The binder covered a patch on an alphaproteobacterial DNA repair protein, MmcB-related, where the face of a helix lay alongside an exposed strand and the loop leading into it.

Target sequence: MNTQTRPEITAEVTDGVCRLLYHHQMSCLTELRLGNGRRLDVLALGAKGELWAVEVKSSVADFKADQKWESYVEYCDRLFFAVPMDFPKELIPESVGLIVADRFEAAILRMPEEQKLSAARRKKLLISFGQTAAGRLGNTIGDNVFMP

Starting minibinder, 94 residues: MSEARIRRAIEAVDRLIERYPEFEPDLRPIRAELQERLDRGEPSNFFRSIVLPDEGPPQLYIANRDAPPDDLPPAPGVVIVALDERLRELRARR

Predicted starting complex, target first:
Amino acid sequence: MNTQTRPEITAEVTDGVCRLLYHHQMSCLTELRLGNGRRLDVLALGAKGELWAVEVKSSVADFKADQKWESYVEYCDRLFFAVPMDFPKELIPESVGLIVADRFEAAILRMPEEQKLSAARRKKLLISFGQTAAGRLGNTIGDNVFMP
Amino acid sequence: MSEARIRRAIEAVDRLIERYPEFEPDLRPIRAELQERLDRGEPSNFFRSIVLPDEGPPQLYIANRDAPPDDLPPAPGVVIVALDERLRELRARR
Repeated sequence: MNTQTRPEITAEVTDGVCRLLYHHQMSCLTELRLGNGRRLDVLALGAKGELWAVEVKSSVADFKADQKWESYVEYCDRLFFAVPMDFPKELIPESVGLIVADRFEAAILRMPEEQKLSAARRKKLLISFGQTAAGRLGNTIGDNVFMP
Repeated sequence: MSEARIRRAIEAVDRLIERYPEFEPDLRPIRAELQERLDRGEPSNFFRSIVLPDEGPPQLYIANRDAPPDDLPPAPGVVIVALDERLRELRARR
């Protein structure tokens, strides 16, 4: 039934997540590198400095292979998993938020508890967010598009 | 398939207007845009999202998928009435 590849599913879920979060008054960056060498799929920034992280799992195999997702809680105020519409949602721990998304729709199904970042961590993440956004904007404005 | 998504969005907006007539001024422009797109036979250019605010009911947004977002998200102030039935449907899948 589903003939899409995993990268195609991941791209569609990520696009839906970012559109949903824009409607929730947030601005998103994808594939943000962290200081620990890992990369968040989506980090969203709200007007009051809220930082929400979303990890996209395109399949059960992707979910089960990721054994380090708990480390992301220290890099956000709220942590979500985002999955395609046909994902078995009961596999997602109840302690994290849950988003379903595809190319045409998205919904927050469960809001996670907020665990506010320290002021120091928030400042570092906001700086990283701004530098990354500015760098990517500079590439888009430039004649030669280089995607970092 | 995309025409069917637009028709379902119009039906959802109509149900919200019927159930919550105080939100008709907020919903009518959305309905008009959806109807105009349907009349032109355009493919599904709309994205539907359901968000959960910290307080209050779930909110439905319907937006032109191809329009670029502003550099900053819009200021709060647009009220989109929650669609509890659609949220239950999404939760009940599987």

The binder's first strand paired with the backbone of target F104, A106 and I108, while its side chains reached L20 and H23 on the target helix. All structures and effects described here came from computation, with nothing measured at the bench.

The first mutant combined S to Y at position 44, a loop site that grazed target F104, with R to M at position 91, whose helical arginine lay against target L109 and hydrogen-bonded to its backbone. Predicted affinity was essentially unchanged, so the start remained the running best. Y44 rested on F104, but M91 had no lasting contact, and salt bridges to target D15 and D102 disappeared. Gains and losses may have cancelled.

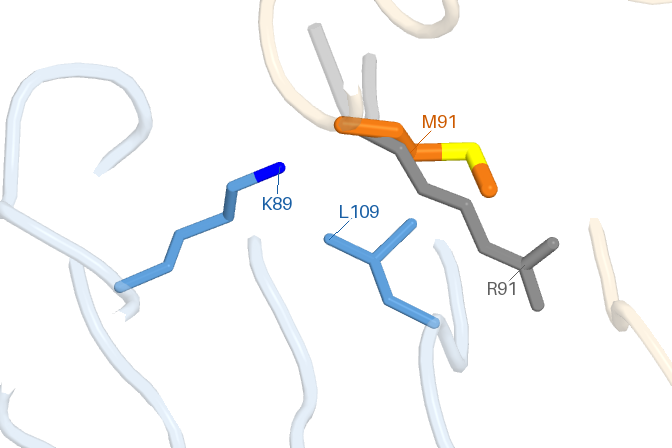
R to M at position 91, with the old side chain gray, the new one orange, and target K89 and L109 blue. The close-ups each come from a single predicted structure, whose polar contacts are dashed; only those that persist from model to model count as bonds in the text.

L to F at position 52 replaced a first-strand leucine that leaned on target I108. The mutant ranked lower and could not be placed reliably on the target. The rigid ring perhaps fitted less well than leucine.

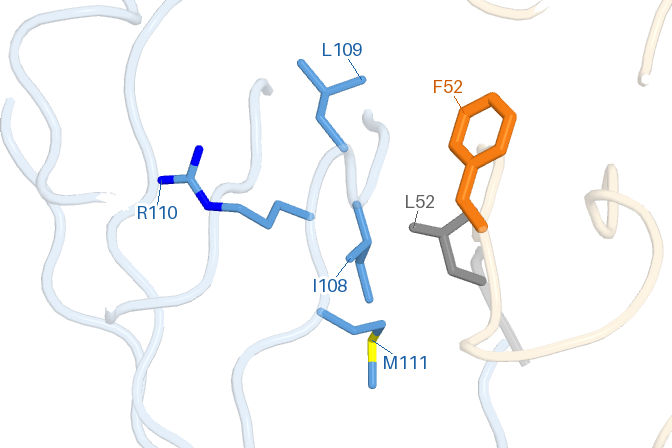
L to F at position 52, near target I108 and L109.

Next came P to N at position 76, in a loop, and L to F at position 87, in the third helix. The proline had brushed target Q25, the leucine I108 and L109. Predicted affinity fell. No dependable pose emerged, and such light contacts did not explain the loss.

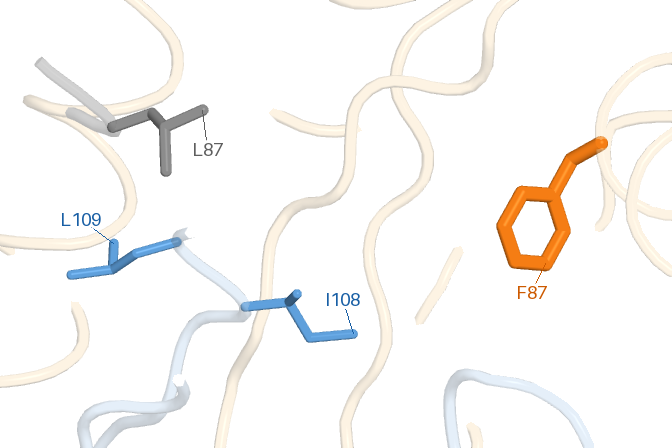
L to F at position 87, overlaid on the earlier pose beside target I108 and L109.

P to Y at position 73 changed a loop residue that sat against target Y22, Q25 and M26. Predicted affinity rose, making this the running best. The pose shifted: Y73 now lay against target F104 and E105 and hydrogen-bonded to E105. Binder L52 traded its packing on I108 for a backbone hydrogen bond, and binder A63 and P74 met H23 and F104, respectively. Tyrosine's ring and hydroxyl plausibly suited that aromatic and acidic patch, and the new arrangement apparently outweighed lost salt bridges to target R78 and D102.

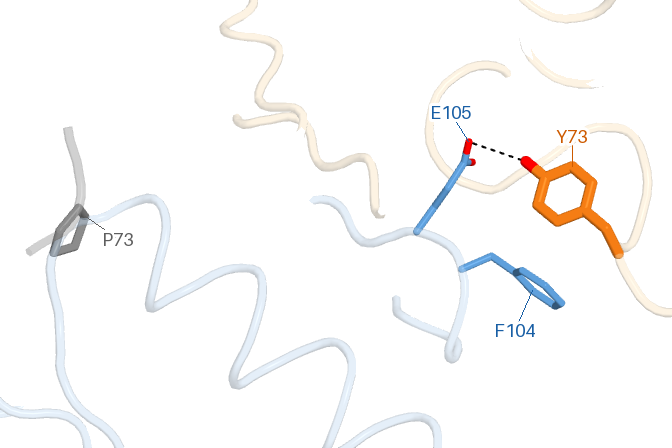
P to Y at position 73 beside target F104 and E105, with the old binder overlaid on the new pose.

On that background, Y to P at position 73 removed the ring touching target F104 and E105, while V to P at position 78 replaced a third-helix valine nestled among target M85, V100, E105 and A106. The mutant ranked far lower, with no trustworthy pose. Proline may have disturbed the backbone hydrogen bond from position 78 to E105, though the reversion could also have contributed.

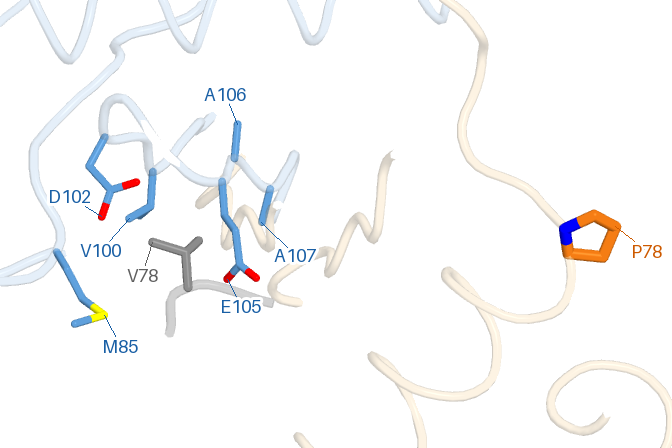
V to P at position 78, overlaid on the earlier pose near target M85, V100 and E105.

P to R at position 68, a loop contact with target R103 and F104, accompanied Y to W at position 73, the partner of F104 and E105. Predicted affinity dropped sharply and the placement became uncertain. Repulsion from R103 and tryptophan's extra bulk were both possible causes.

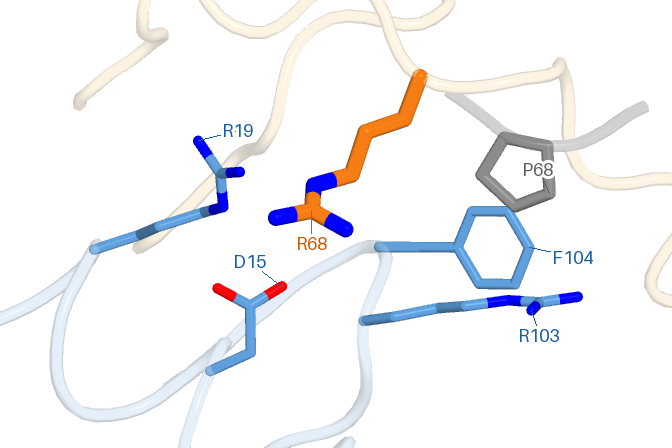
P to R at position 68, overlaid on the earlier pose near target R19, R103 and F104.

A to Y at position 82 enlarged a third-helix residue that only skimmed target A107 and L109. It was expected to hurt badly, and no clear binding mode remained. There was probably too little room for a ring.

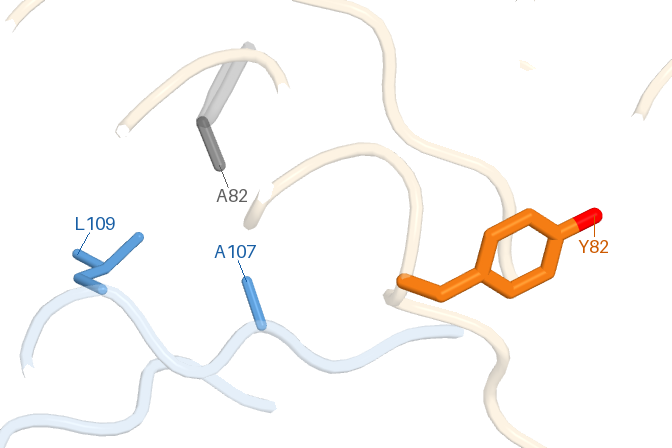
A to Y at position 82, overlaid on the earlier pose beside target A107 and L109.

Another mutant paired F to Y at position 47 with V to L at position 79. Binder F47, on the first strand, was wedged between the target's helix (G16, R19, H23) and residues R103 to A106; V79, in the third helix, touched target E105 and made a backbone hydrogen bond to it. Predicted affinity was much lower, without a settled pose. Burying a hydroxyl may have been costly, but the leucine's share was unresolved.

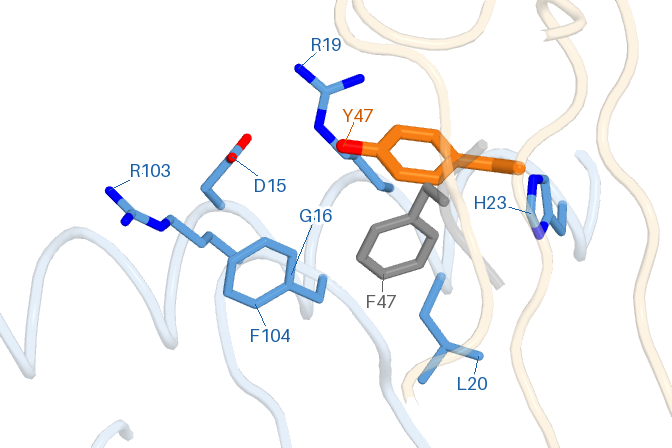
F to Y at position 47, overlaid on the earlier pose among target G16, R19, H23 and F104.

L to E at position 52 altered a residue that now hydrogen-bonded to the backbone of target I108 and touched L109. This ranked far lower and gave no reliable complex. Taken with the phenylalanine result, it suggested that these nonpolar neighbours preferred a medium-sized aliphatic partner.

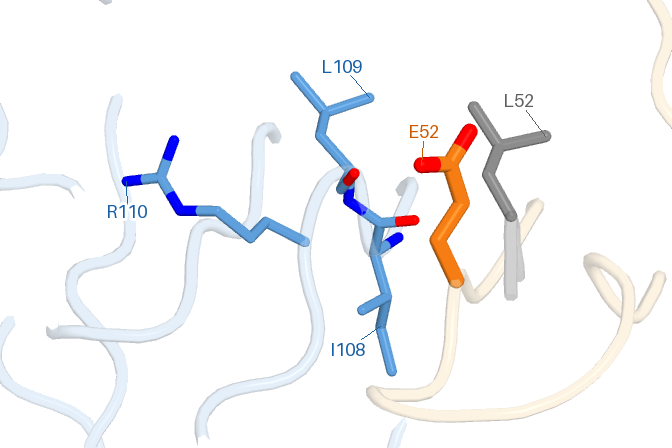
L to E at position 52, overlaid on the earlier pose beside target I108 and L109.

Y to Q at position 73 exchanged the ring on target F104 and E105 for a flexible amide. Predicted affinity fell steeply, leaving the pose undefined. Glutamine can still hydrogen-bond, so tyrosine's flat surface and reach probably mattered.

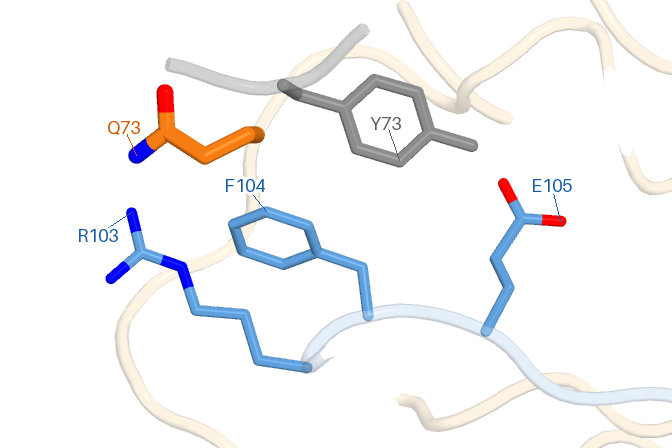
Y to Q at position 73, near target R103, F104 and E105.

F to I at position 47, between the target's helix and loop, came with I to Q at position 62, a second-strand site in glancing contact with target H23. The pair was predicted to diminish binding greatly. No firm pose resulted; isoleucine may have underfilled the space, although neither substitution was tested alone.

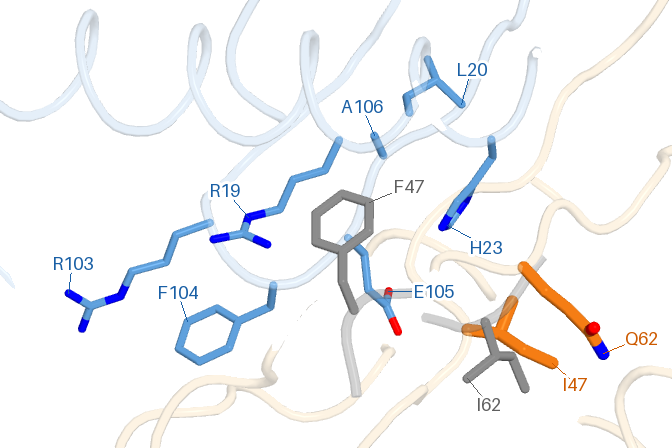
F to I at position 47 and I to Q at position 62, overlaid on the earlier pose near target R19, H23 and F104.

S to P at position 49 and P to D at position 68 followed. The first-strand serine had touched target L20 and hydrogen-bonded to H23, and the proline had rested on target R103 and F104. The mutant ranked far lower and lacked a credible pose. Proline often distorts strands and could not replace the hydroxyl, but lost loop packing may also have counted.

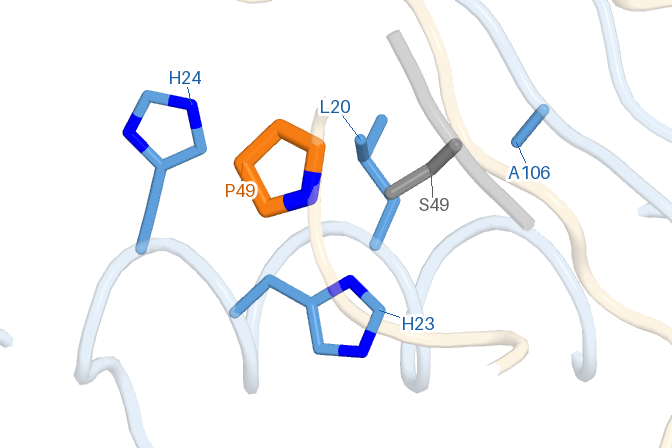
S to P at position 49, overlaid on the earlier pose near target L20, H23 and A106.

V to H at position 78 changed the side chain facing target M85, V100, E105 and A106. Predicted affinity was far lower, and the model could not seat the binder with confidence. A larger, polar ring was likely a poor match for this mostly greasy spot.

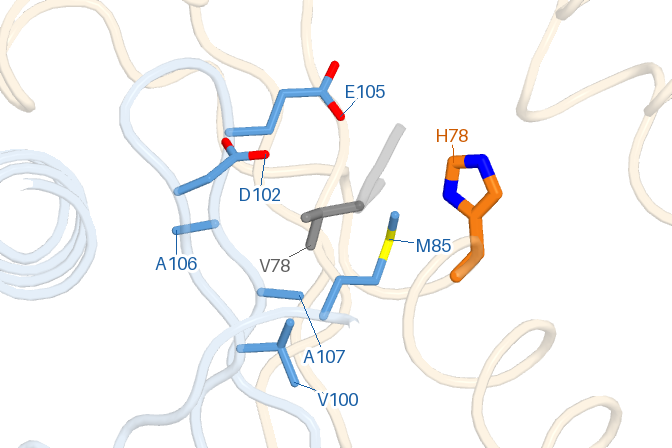
V to H at position 78, overlaid on the earlier pose among target M85, V100 and A106.

F to E at position 47 put a carboxylate where the ring had met target G16, R19, H23 and R103 to A106. It was expected to hurt severely, and no convincing complex formed in the model. Despite the nearby arginines, the site seemed to need nonpolar bulk.

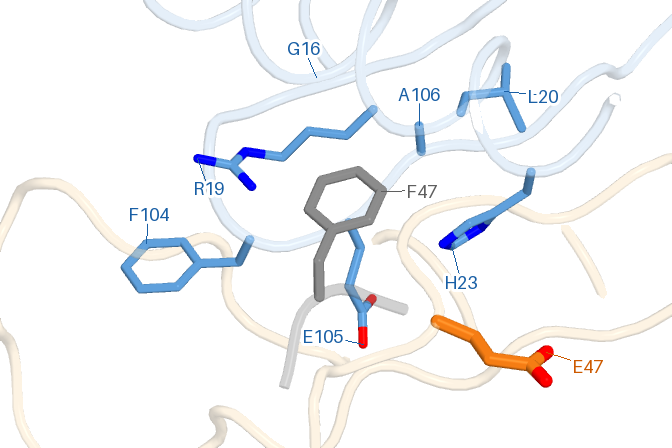
F to E at position 47, overlaid on the earlier pose among target G16, R19, H23 and F104.

Y to F at position 61 and A to S at position 63 altered second-strand residues that both lay against target H23. Predicted affinity rose substantially, and both substitutions joined Y73 in the running best. F61 kept the packing, S63 hydrogen-bonded to H23, and binder F47 additionally reached target L20. Histidine can use both an aromatic neighbour and a polar partner, which may explain the gain, though the credit could not be divided.

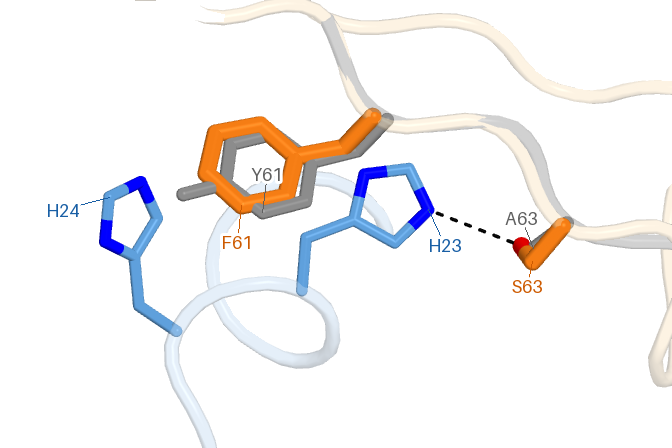
Y to F at position 61 and A to S at position 63, beside target H23 and H24.

I to L at position 50 moved a methyl branch in the first strand, at a residue that touched target A107 and paired with the backbone of A106 and I108. It ranked far lower than the new running best. Those contacts survived, and only the packing of binder S49 on A106 was lost, so the interface explained little. Isoleucine's stronger preference for strands was one possible reason.

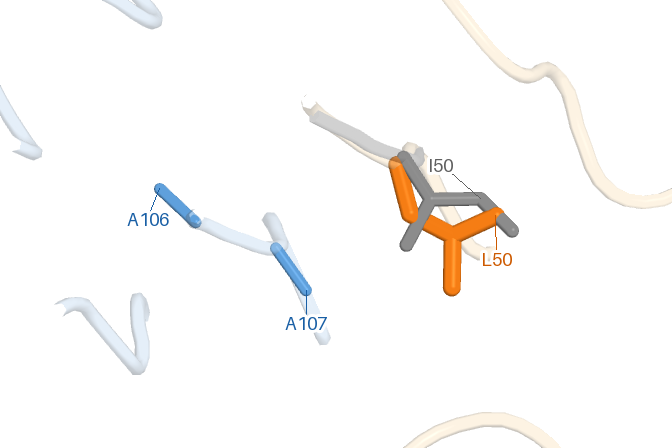
I to L at position 50, beside target A106 and A107.

P to D at position 68, by now against target R19 and R103, was combined with V to D at position 78, against target V100, E105 and A106. Predicted affinity plunged, with no secure pose. D78 would have put negative charge beside E105 and nonpolar side chains, though losing the loop proline might also have hurt.

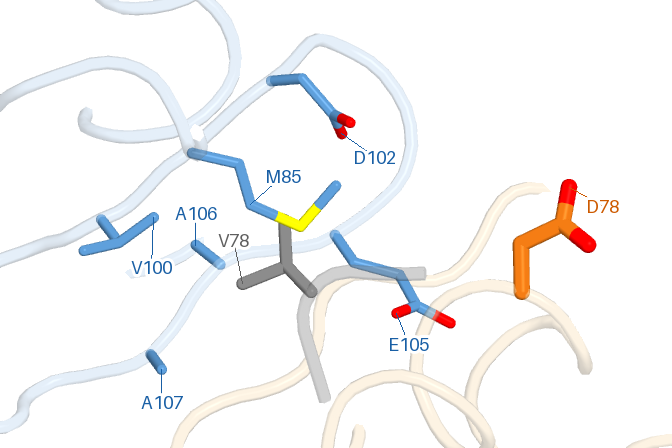
V to D at position 78, overlaid on the earlier pose near target V100, E105 and A106.

V to A at position 79 trimmed the valine that lay on target E105 and hydrogen-bonded to it through the binder backbone. This was predicted to diminish binding markedly, and the pose became unreliable. Alanine keeps the same backbone groups, so the valine side chain probably helped hold them in place.

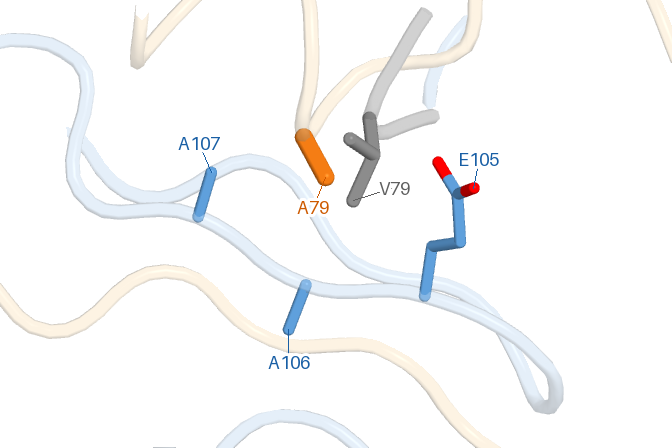
V to A at position 79, near target E105, A106 and A107.

The best design overall carried P to Y at position 73, Y to F at position 61 and A to S at position 63. It ranked far higher than the start and had a confidently predicted interface.

Final sequence: MSEARIRRAIEAVDRLIERYPEFEPDLRPIRAELQERLDRGEPSNFFRSIVLPDEGPPQLFISNRDAPPDDLYPAPGVVIVALDERLRELRARR

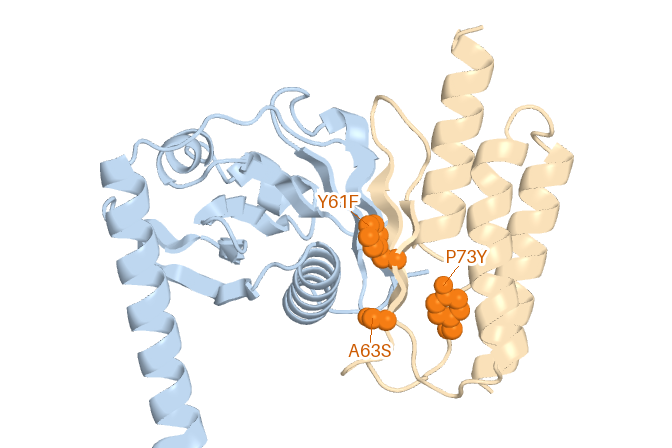
The whole final complex, with the target pale blue, the binder pale orange, and side chains differing from the start as orange spheres.

The predictions favored a binder whose residues 48, 50 and 52 paired with the target backbone from F104 to I108, with isoleucine at 50, leucine at 52, and phenylalanine at 47 filling the space between the target's helix and loop. Around target H23, they preferred an aromatic ring at 61 together with small hydrogen-bonding side chains at 49 and 63. Around target F104 and E105, they favored tyrosine at 73 and compact valines at 78 and 79, with proline retained at 68. Substitutions to avoid included charged or polar groups at 47, 52 and 78, rings at 52 and 82, a smaller side chain at 79, and probably proline at 49 or 78. Peripheral salt bridges appeared more expendable than this close packing and strand pairing.